# Fitting an antibody to helices and loops on a phage chaperone

The site on phage tail assembly chaperone G, from Bacillales, posed a mixed chemical problem: oily helical surfaces lay beside charged, glycine-rich loops. An antibody Fv had to bury the former while satisfying the latter's polar groups.

Target sequence: MENSIKITLRIKGENKTFINDFVSARVFKNALSLNKHFSEGRDLGDVTTFEKMVEFICMAFDHKFTVEDVWDGLSAAQIQTEPVRIFNEALSLGGLAVKTPPEEGGNEPGE

Starting Fv: VH: QVQLQESGPGLVKPSETLSLTCTVSGSILNWFNWHWVRQPPGKGLEGLGVITNDGNAYYNSALMSRVTISKDNSKSQVSLKMSSLTAADTAVYYCARSFVLNNLDVWGQGTTVTVSS VL: DIQMTQSPSSLSASLGDRVTISCSASQGINKLLNWYQQKPDGTVKLLIYYASTLKSGVPSRFSGSGSGTDYTLTISSLQPEDIATYYCQQGRERPATFGGGTKLEIK

Structure prediction before any mutation:
Amino acid sequence: MENSIKITLRIKGENKTFINDFVSARVFKNALSLNKHFSEGRDLGDVTTFEKMVEFICMAFDHKFTVEDVWDGLSAAQIQTEPVRIFNEALSLGGLAVKTPPEEGGNEPGE
Amino acid sequence: QVQLQESGPGLVKPSETLSLTCTVSGSILNWFNWHWVRQPPGKGLEGLGVITNDGNAYYNSALMSRVTISKDNSKSQVSLKMSSLTAADTAVYYCARSFVLNNLDVWGQGTTVTVSS
Amino acid sequence: DIQMTQSPSSLSASLGDRVTISCSASQGINKLLNWYQQKPDGTVKLLIYYASTLKSGVPSRFSGSGSGTDYTLTISSLQPEDIATYYCQQGRERPATFGGGTKLEIK
């Protein structure tokens, strides 16, 4: 996978996919700053917390869409997972990926 | 304010299965990764494993055959199950969280588990 | 799993001393190295993450450095409240693994 991230937003009833194929050092810098914010035991679960991640998403896609497009275009379930997925991908492109073990292993029960 | 509270039995018998629960308040379960770490008496911290924000779990290779970590978003709980207990499993058990870079920024107070006949 | 080697295992120092604790990983961890303080009552707190970033509220006498496989925690002027056991932990791979700990005592 090259230097890209993507997100799909529902806009006017249709799913539209946005791609940033050049994730800049500015995006990475903002990801590091936001990582510091979330890595120091701060309370998360109010609207302000989600607003910070939505603003990050908009910046990470070069403002090809607005914060309102994100609020309207992600489902209530998607806002629980998409911000962190995109955030992690941005960090990974800058070389700060937490590695998955070389292979799936062991006795994971699956339930 | 983020709080993690471990709960479970303090005393369990050898060969049985340990079940611990970490109750989380003030944090979004799906934005963080949730770790279990234990400390046997007089020894250091030992990571048991982590359940990541996407629901996948990754375990300490020495213990992976006996350990299961799961989460329940509706109850805001993370669980540890460990089978085939021996006296060597006597320890304080902690839950902790991390964001994406795996630094454990919030820890529970720990719960003592003694494995004894 | 990445193995973490921490030294020394115990250390006695006088108040005001500069204290250095070392941590080595079995492979490069790209500064994804964290330091924890465990007080005698068992409470564990994050001190430093990403090798050198001081968590807010941690006294400035604590600092971290290193890269690749070798990392260092430094206390520039030892205080009485620094009596604790210190652990390094790699964040490069899942699951997290810890060094063996350094028990710090004041002479």

HC and LC mark the binder's heavy and light chains, each numbered sequentially. Every statement about binding rested on prediction, and the structures too were computed rather than measured. Each trial altered the parent sequence, meaning the best design so far.

## Trial 1: valine in place of HC Ile28, leucine in place of HC Tyr58

HC Ile28 touched target Gly45 and Phe50; HC Tyr58 touched Thr100 and Pro101. The predicted outcome was little change in affinity, so the parent sequence stayed. Valine kept both partners and leucine kept Thr100, suggesting that smaller hydrophobic groups sufficed.

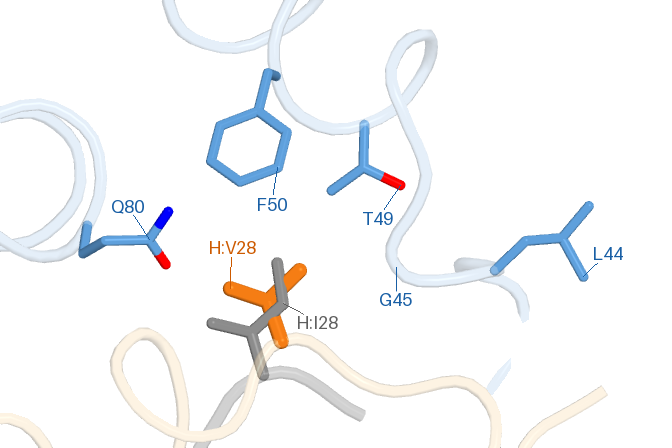
Valine in place of HC Ile28 near target Gly45 and Phe50, with old side chains gray, new ones orange and target residues blue. In every panel, a dashed line is a polar contact in that particular model; the discussion ignores those that don't recur across predictions.

## Trial 2: phenylalanine in place of LC Arg94

This CDR-L3 arginine lay against target Val98 and hydrogen-bonded to Lys99, backbone to backbone. With this swap, binding would probably be improved, and it entered the parent sequence. Phenylalanine preserved both interactions and reached Thr100. Removing a positive charge near the target's lysine may have helped.

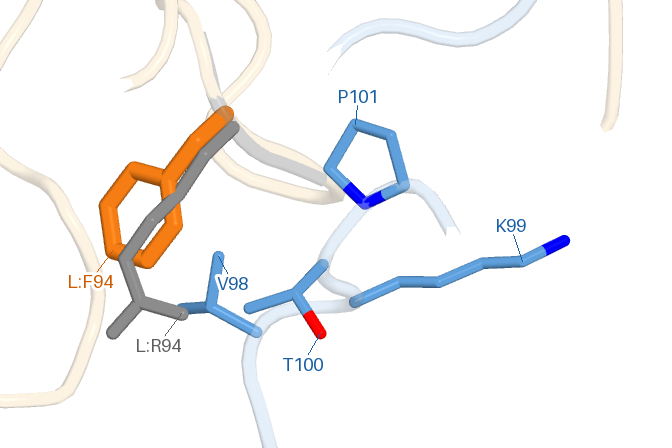
Phenylalanine in place of LC Arg94, beside target Val98 to Pro101.

## Trial 3: tyrosines in place of HC Arg97 and Asp105

HC Arg97 formed a salt bridge with target Asp43; HC Asp105 touched Ser39 and Glu40 and bonded to the Gly41 backbone. The takeaway was that predicted binding deteriorated, and both swaps were dropped. HC Tyr97 bonded to the Ser39 backbone, but the salt bridge and Gly41 bond disappeared. Two rings may have suited this polar turn poorly.

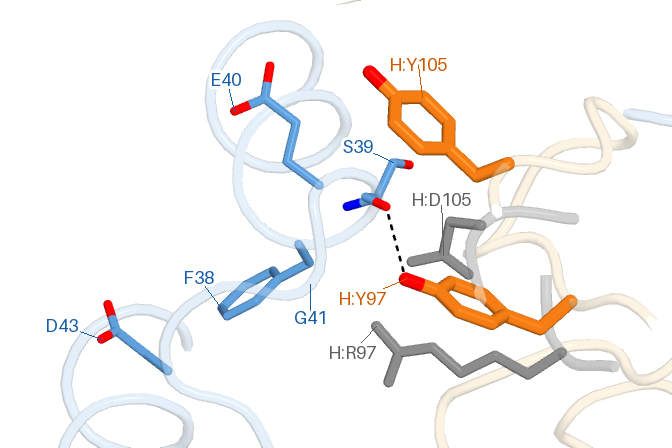
Tyrosines in place of HC Arg97 and Asp105, near target Phe38 to Gly41 and Asp43.

## Trial 4: tyrosine in place of HC Phe32, threonine in place of LC Leu54

HC Phe32 rested on target Phe38, while LC Leu54 grazed Lys36 and Glu40. The variant was expected to bind about as strongly as the parent sequence, which was retained. Both newcomers made only marginal contact. HC Arg97 lost its salt bridge, perhaps offset by HC Phe99 reaching target Met53.

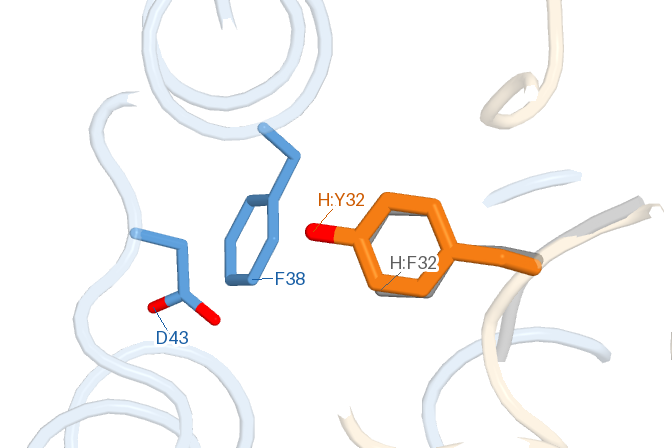
Tyrosine in place of HC Phe32, near target Phe38 and Asp43.

## Trial 5: histidine in place of HC Tyr58, tyrosine in place of LC Gly91

HC Tyr58 contacted target Thr100, Pro101 and Gly106; LC Gly91 skimmed Val98. The predicted outcome was a large loss of affinity, and the pair was discarded. The complex could not be modelled reliably, so contacts offered no explanation. A ring replacing glycine might have crowded CDR-L3, but neither swap was tested alone.

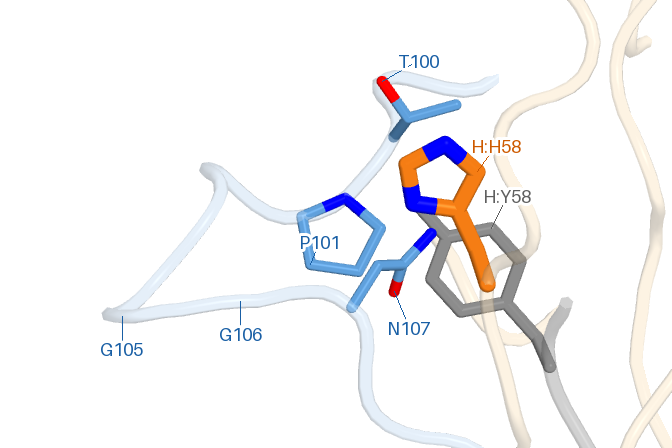
Histidine in place of HC Tyr58, with target Thr100, Pro101 and Gly105 to Asn107.

## Trial 6: isoleucine in place of HC Tyr59

This CDR-H2 residue hydrogen-bonded through its backbone to target Asn107. Binding would probably be almost untouched by the swap, so the parent sequence stood. Isoleucine only brushed Asn107, implying that the bond contributed little.

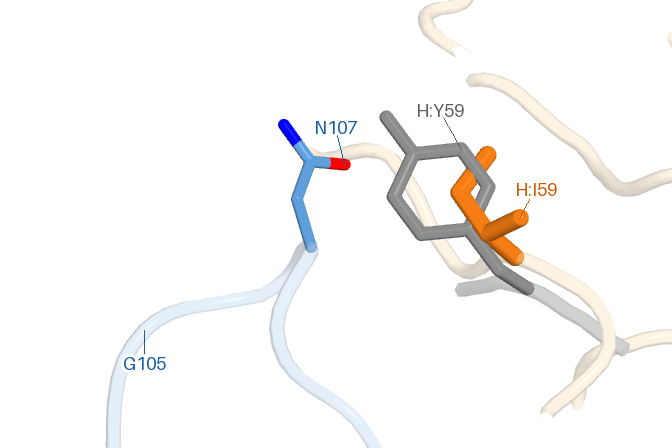
Isoleucine in place of HC Tyr59, near target Gly105 and Asn107.

## Trial 7: lysine in place of HC Ser27, tryptophan in place of HC Phe99

HC Ser27 grazed target Asp43 and Gly45; HC Phe99 sat against Asn35, Phe38 and Phe87. Here, modelled binding deteriorated, and neither swap was kept. Lysine found no stable partner, whereas tryptophan added Met53, Val84 and a hydrogen bond to Asn35. The richer contacts did not explain the decline.

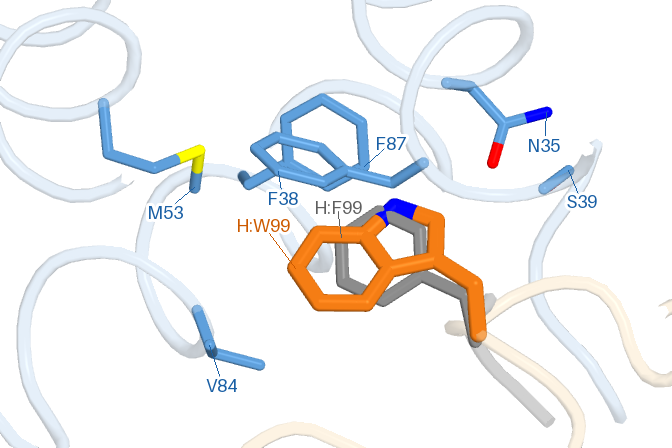
Tryptophan in place of HC Phe99, among target Asn35, Phe38, Met53, Val84 and Phe87.

## Trial 8: glutamine in place of HC Asn103, glycine in place of HC Asp105

In CDR-H3, Asn103 bonded to the target's Ser39 backbone, and Asp105 met Ser39, Glu40 and Gly41. The variant was predicted to bind far more strongly and became the parent sequence. The longer glutamine hydrogen-bonded to Asn35 and Ser39, glycine made little contact, and HC Arg97 gained a bond to the Phe38 backbone. Longer reach and removal of an acid beside Glu40 could each have contributed.

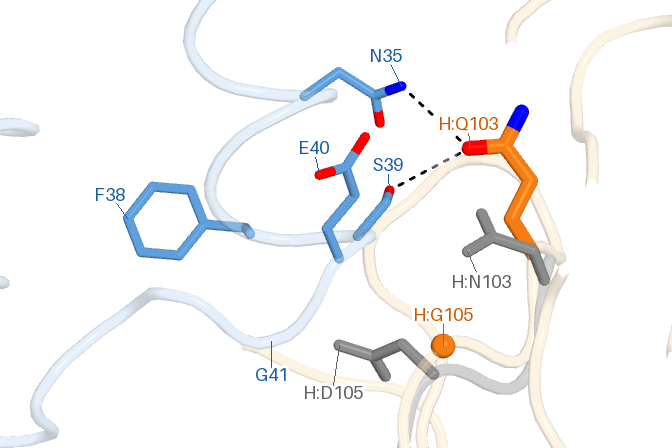
Glutamine and glycine in place of HC Asn103 and Asp105, near target Asn35 and Phe38 to Gly41.

## Trial 9: leucine in place of HC Tyr59

The tyrosine now leaned on target Pro109. The prediction was essentially unchanged affinity, and the swap was not adopted. Leucine held no lasting contact, again suggesting that this position mattered little.

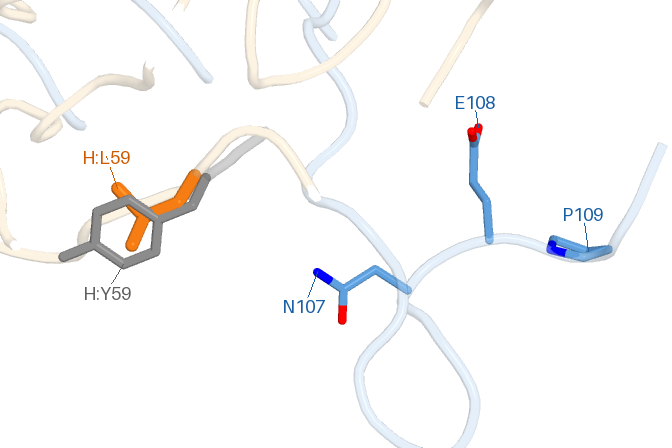
Leucine in place of HC Tyr59, near target Asn107 to Pro109.

## Trial 10: asparagine in place of HC Val100, aspartate in place of LC Ser56

HC Val100 touched target Phe87 and Asn88; LC Ser56 bonded to Glu40 through backbone and side chain. These swaps would probably compromise binding, and were left behind. Asparagine bonded to Asn88, and aspartate formed a salt bridge with Lys36 but sat close to Glu40. Charge repulsion, or placing an amide against Phe87, may have outweighed the new bonds.

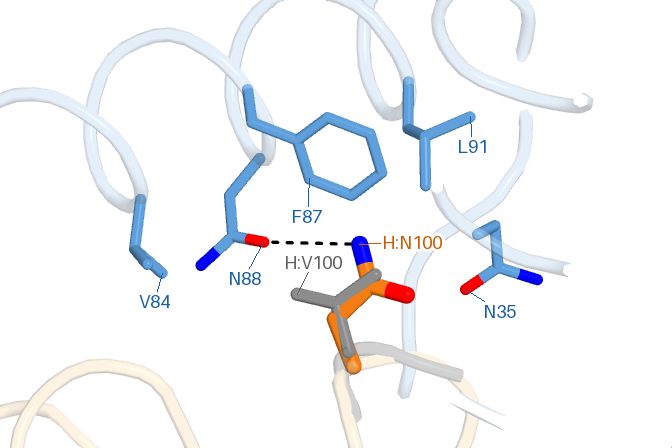
Asparagine in place of HC Val100, near target Phe87, Asn88 and Leu91.

## Trial 11: arginine in place of HC Gln103

The glutamine bridged target Asn35 and Ser39. The takeaway was weaker predicted binding, so glutamine remained. Arginine touched Ser39 without either hydrogen bond, and HC Leu101 lost Asn35 and Leu91. A compact amide, able to donate and accept bonds, apparently fitted better.

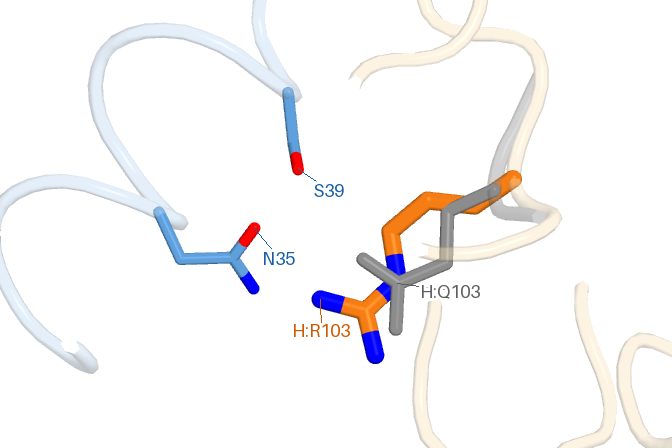
Arginine in place of HC Gln103, beside target Asn35 and Ser39.

## Trial 12: tyrosine in place of HC Trp31, isoleucine in place of LC Glu93

HC Trp31 nestled among target Phe38, Thr49, Phe50, Met53, Gln80, Pro83 and Val84, bonding to the Ile79 and Gln80 backbones. LC Glu93 touched Lys99. This variant was computed to bind more strongly, and both swaps were carried forward. Tyrosine gave up Phe38 and the Gln80 bond but kept the rest; isoleucine added Pro101 and Glu108. Either a snugger ring or broader loop contact might have been responsible.

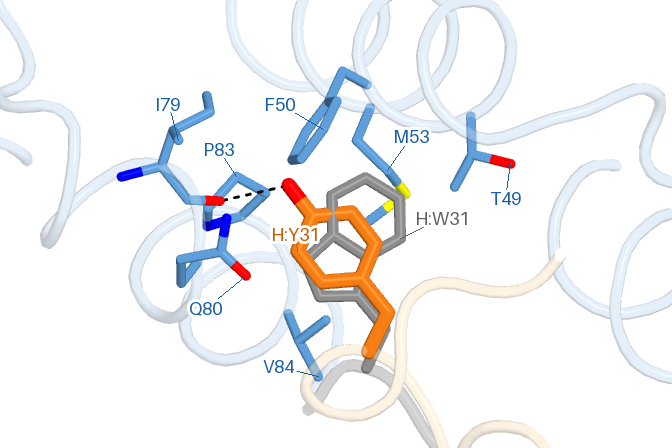
Tyrosine in place of HC Trp31, among target Thr49, Phe50, Met53, Ile79, Gln80, Pro83 and Val84.

## Trial 13: isoleucine in place of HC Leu101, glutamine in place of LC Gly28

HC Leu101 contacted target Asn35, Leu91 and Leu96; LC Gly28 had no regular partner. A large loss of affinity was predicted, and the parent sequence stayed. Isoleucine retained only Leu96, and HC Gln103 lost its Asn35 bond. Branching nearer the backbone possibly spoiled the fit, although the LC glutamine, also without a partner, could have acted indirectly.

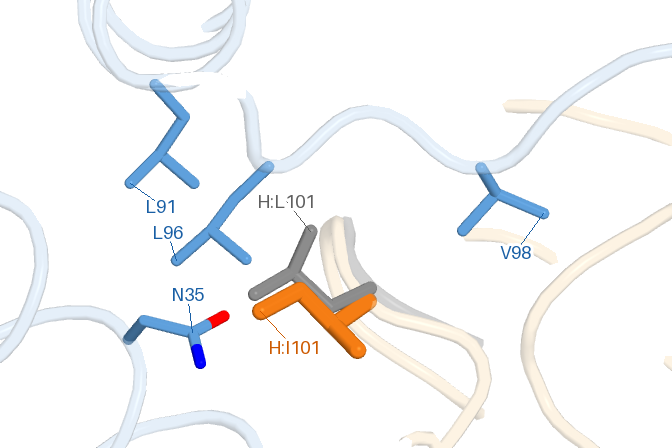
Isoleucine in place of HC Leu101, near target Asn35, Leu91, Leu96 and Val98.

## Trial 14: lysine in place of HC Ile28, phenylalanine in place of HC Asn30

HC Ile28 lay against target Asp46, Thr49 and Phe50; HC Asn30 brushed Gln80 and Val84. Binding would probably suffer with this pair, which was set aside. Phenylalanine reached Phe50 and Gln80, while lysine kept only Asp46, bonding through its own backbone without a salt bridge. Lost hydrophobic packing at HC position 28 was a plausible cause.

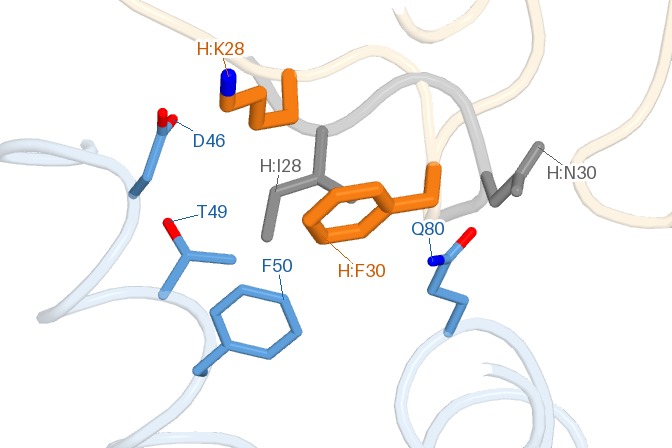
Lysine and phenylalanine in place of HC Ile28 and Asn30, near target Asp46, Thr49, Phe50 and Gln80.

## Trial 15: glutamate in place of LC Ile93, glutamine in place of LC Phe94

LC Ile93 touched target Lys99, Pro101 and Glu108; LC Phe94 touched Val98 and paired backbones with Lys99. Predicted binding held roughly steady, leaving the parent sequence unchanged. Glutamate kept only Lys99, while glutamine preserved phenylalanine's interactions. Neither position seemed to require a hydrophobic group, consistent with charge removal having mattered in trial 2.

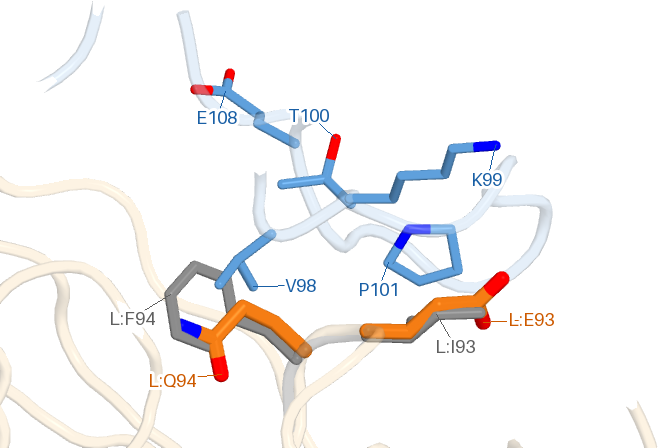
Glutamate and glutamine in place of LC Ile93 and Phe94, along target Val98 to Pro101 and Glu108.

## What this target wanted

The best design, from trial 12, carried HC Tyr31, Gln103 and Gly105 with LC Ile93 and Phe94. It was predicted to bind far better than the starting Fv, with a confidently modelled interface.

Final Fv: VH: QVQLQESGPGLVKPSETLSLTCTVSGSILNYFNWHWVRQPPGKGLEGLGVITNDGNAYYNSALMSRVTISKDNSKSQVSLKMSSLTAADTAVYYCARSFVLNQLGVWGQGTTVTVSS VL: DIQMTQSPSSLSASLGDRVTISCSASQGINKLLNWYQQKPDGTVKLLIYYASTLKSGVPSRFSGSGSGTDYTLTISSLQPEDIATYYCQQGRIFPATFGGGTKLEIK

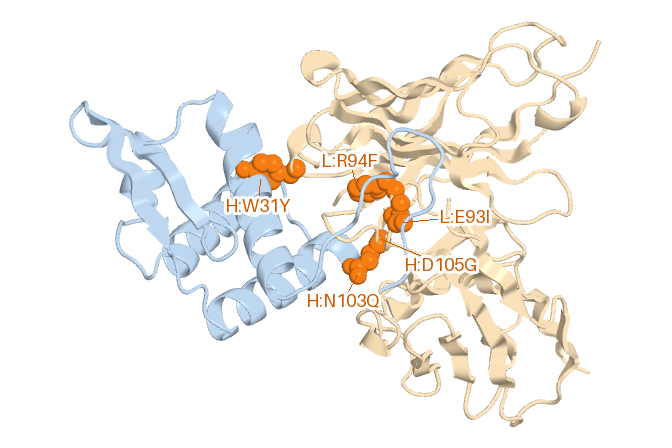
The final complex, target pale blue and binder pale orange, with side chains differing from the start as orange spheres.

On the target's hydrophobic surfaces, the predictions favored an aromatic at HC 31 against Phe50, Met53 and Val84, with a small branched hydrophobe at HC 28. They also favored retaining HC Phe99, Val100 and Leu101 along the target's Phe38, Phe87, Leu91 and Leu96.

At the polar edge, they favored HC Gln103 bridging target Asn35 and Ser39, together with HC Gly105, while HC Arg97 faced Asp43 and LC Ser56 bonded to Glu40. LC 94 did best uncharged, pairing backbones with target Lys99. HC 59 was permissive.

The clearest thing to avoid was arginine at HC 103. Paired swaps also cast suspicion on an acid at LC 56, isoleucine at HC 101, lysine at HC 28, and bulky rings at HC 97, HC 105 or LC 91. Additional contacts alone did not ensure stronger predicted binding.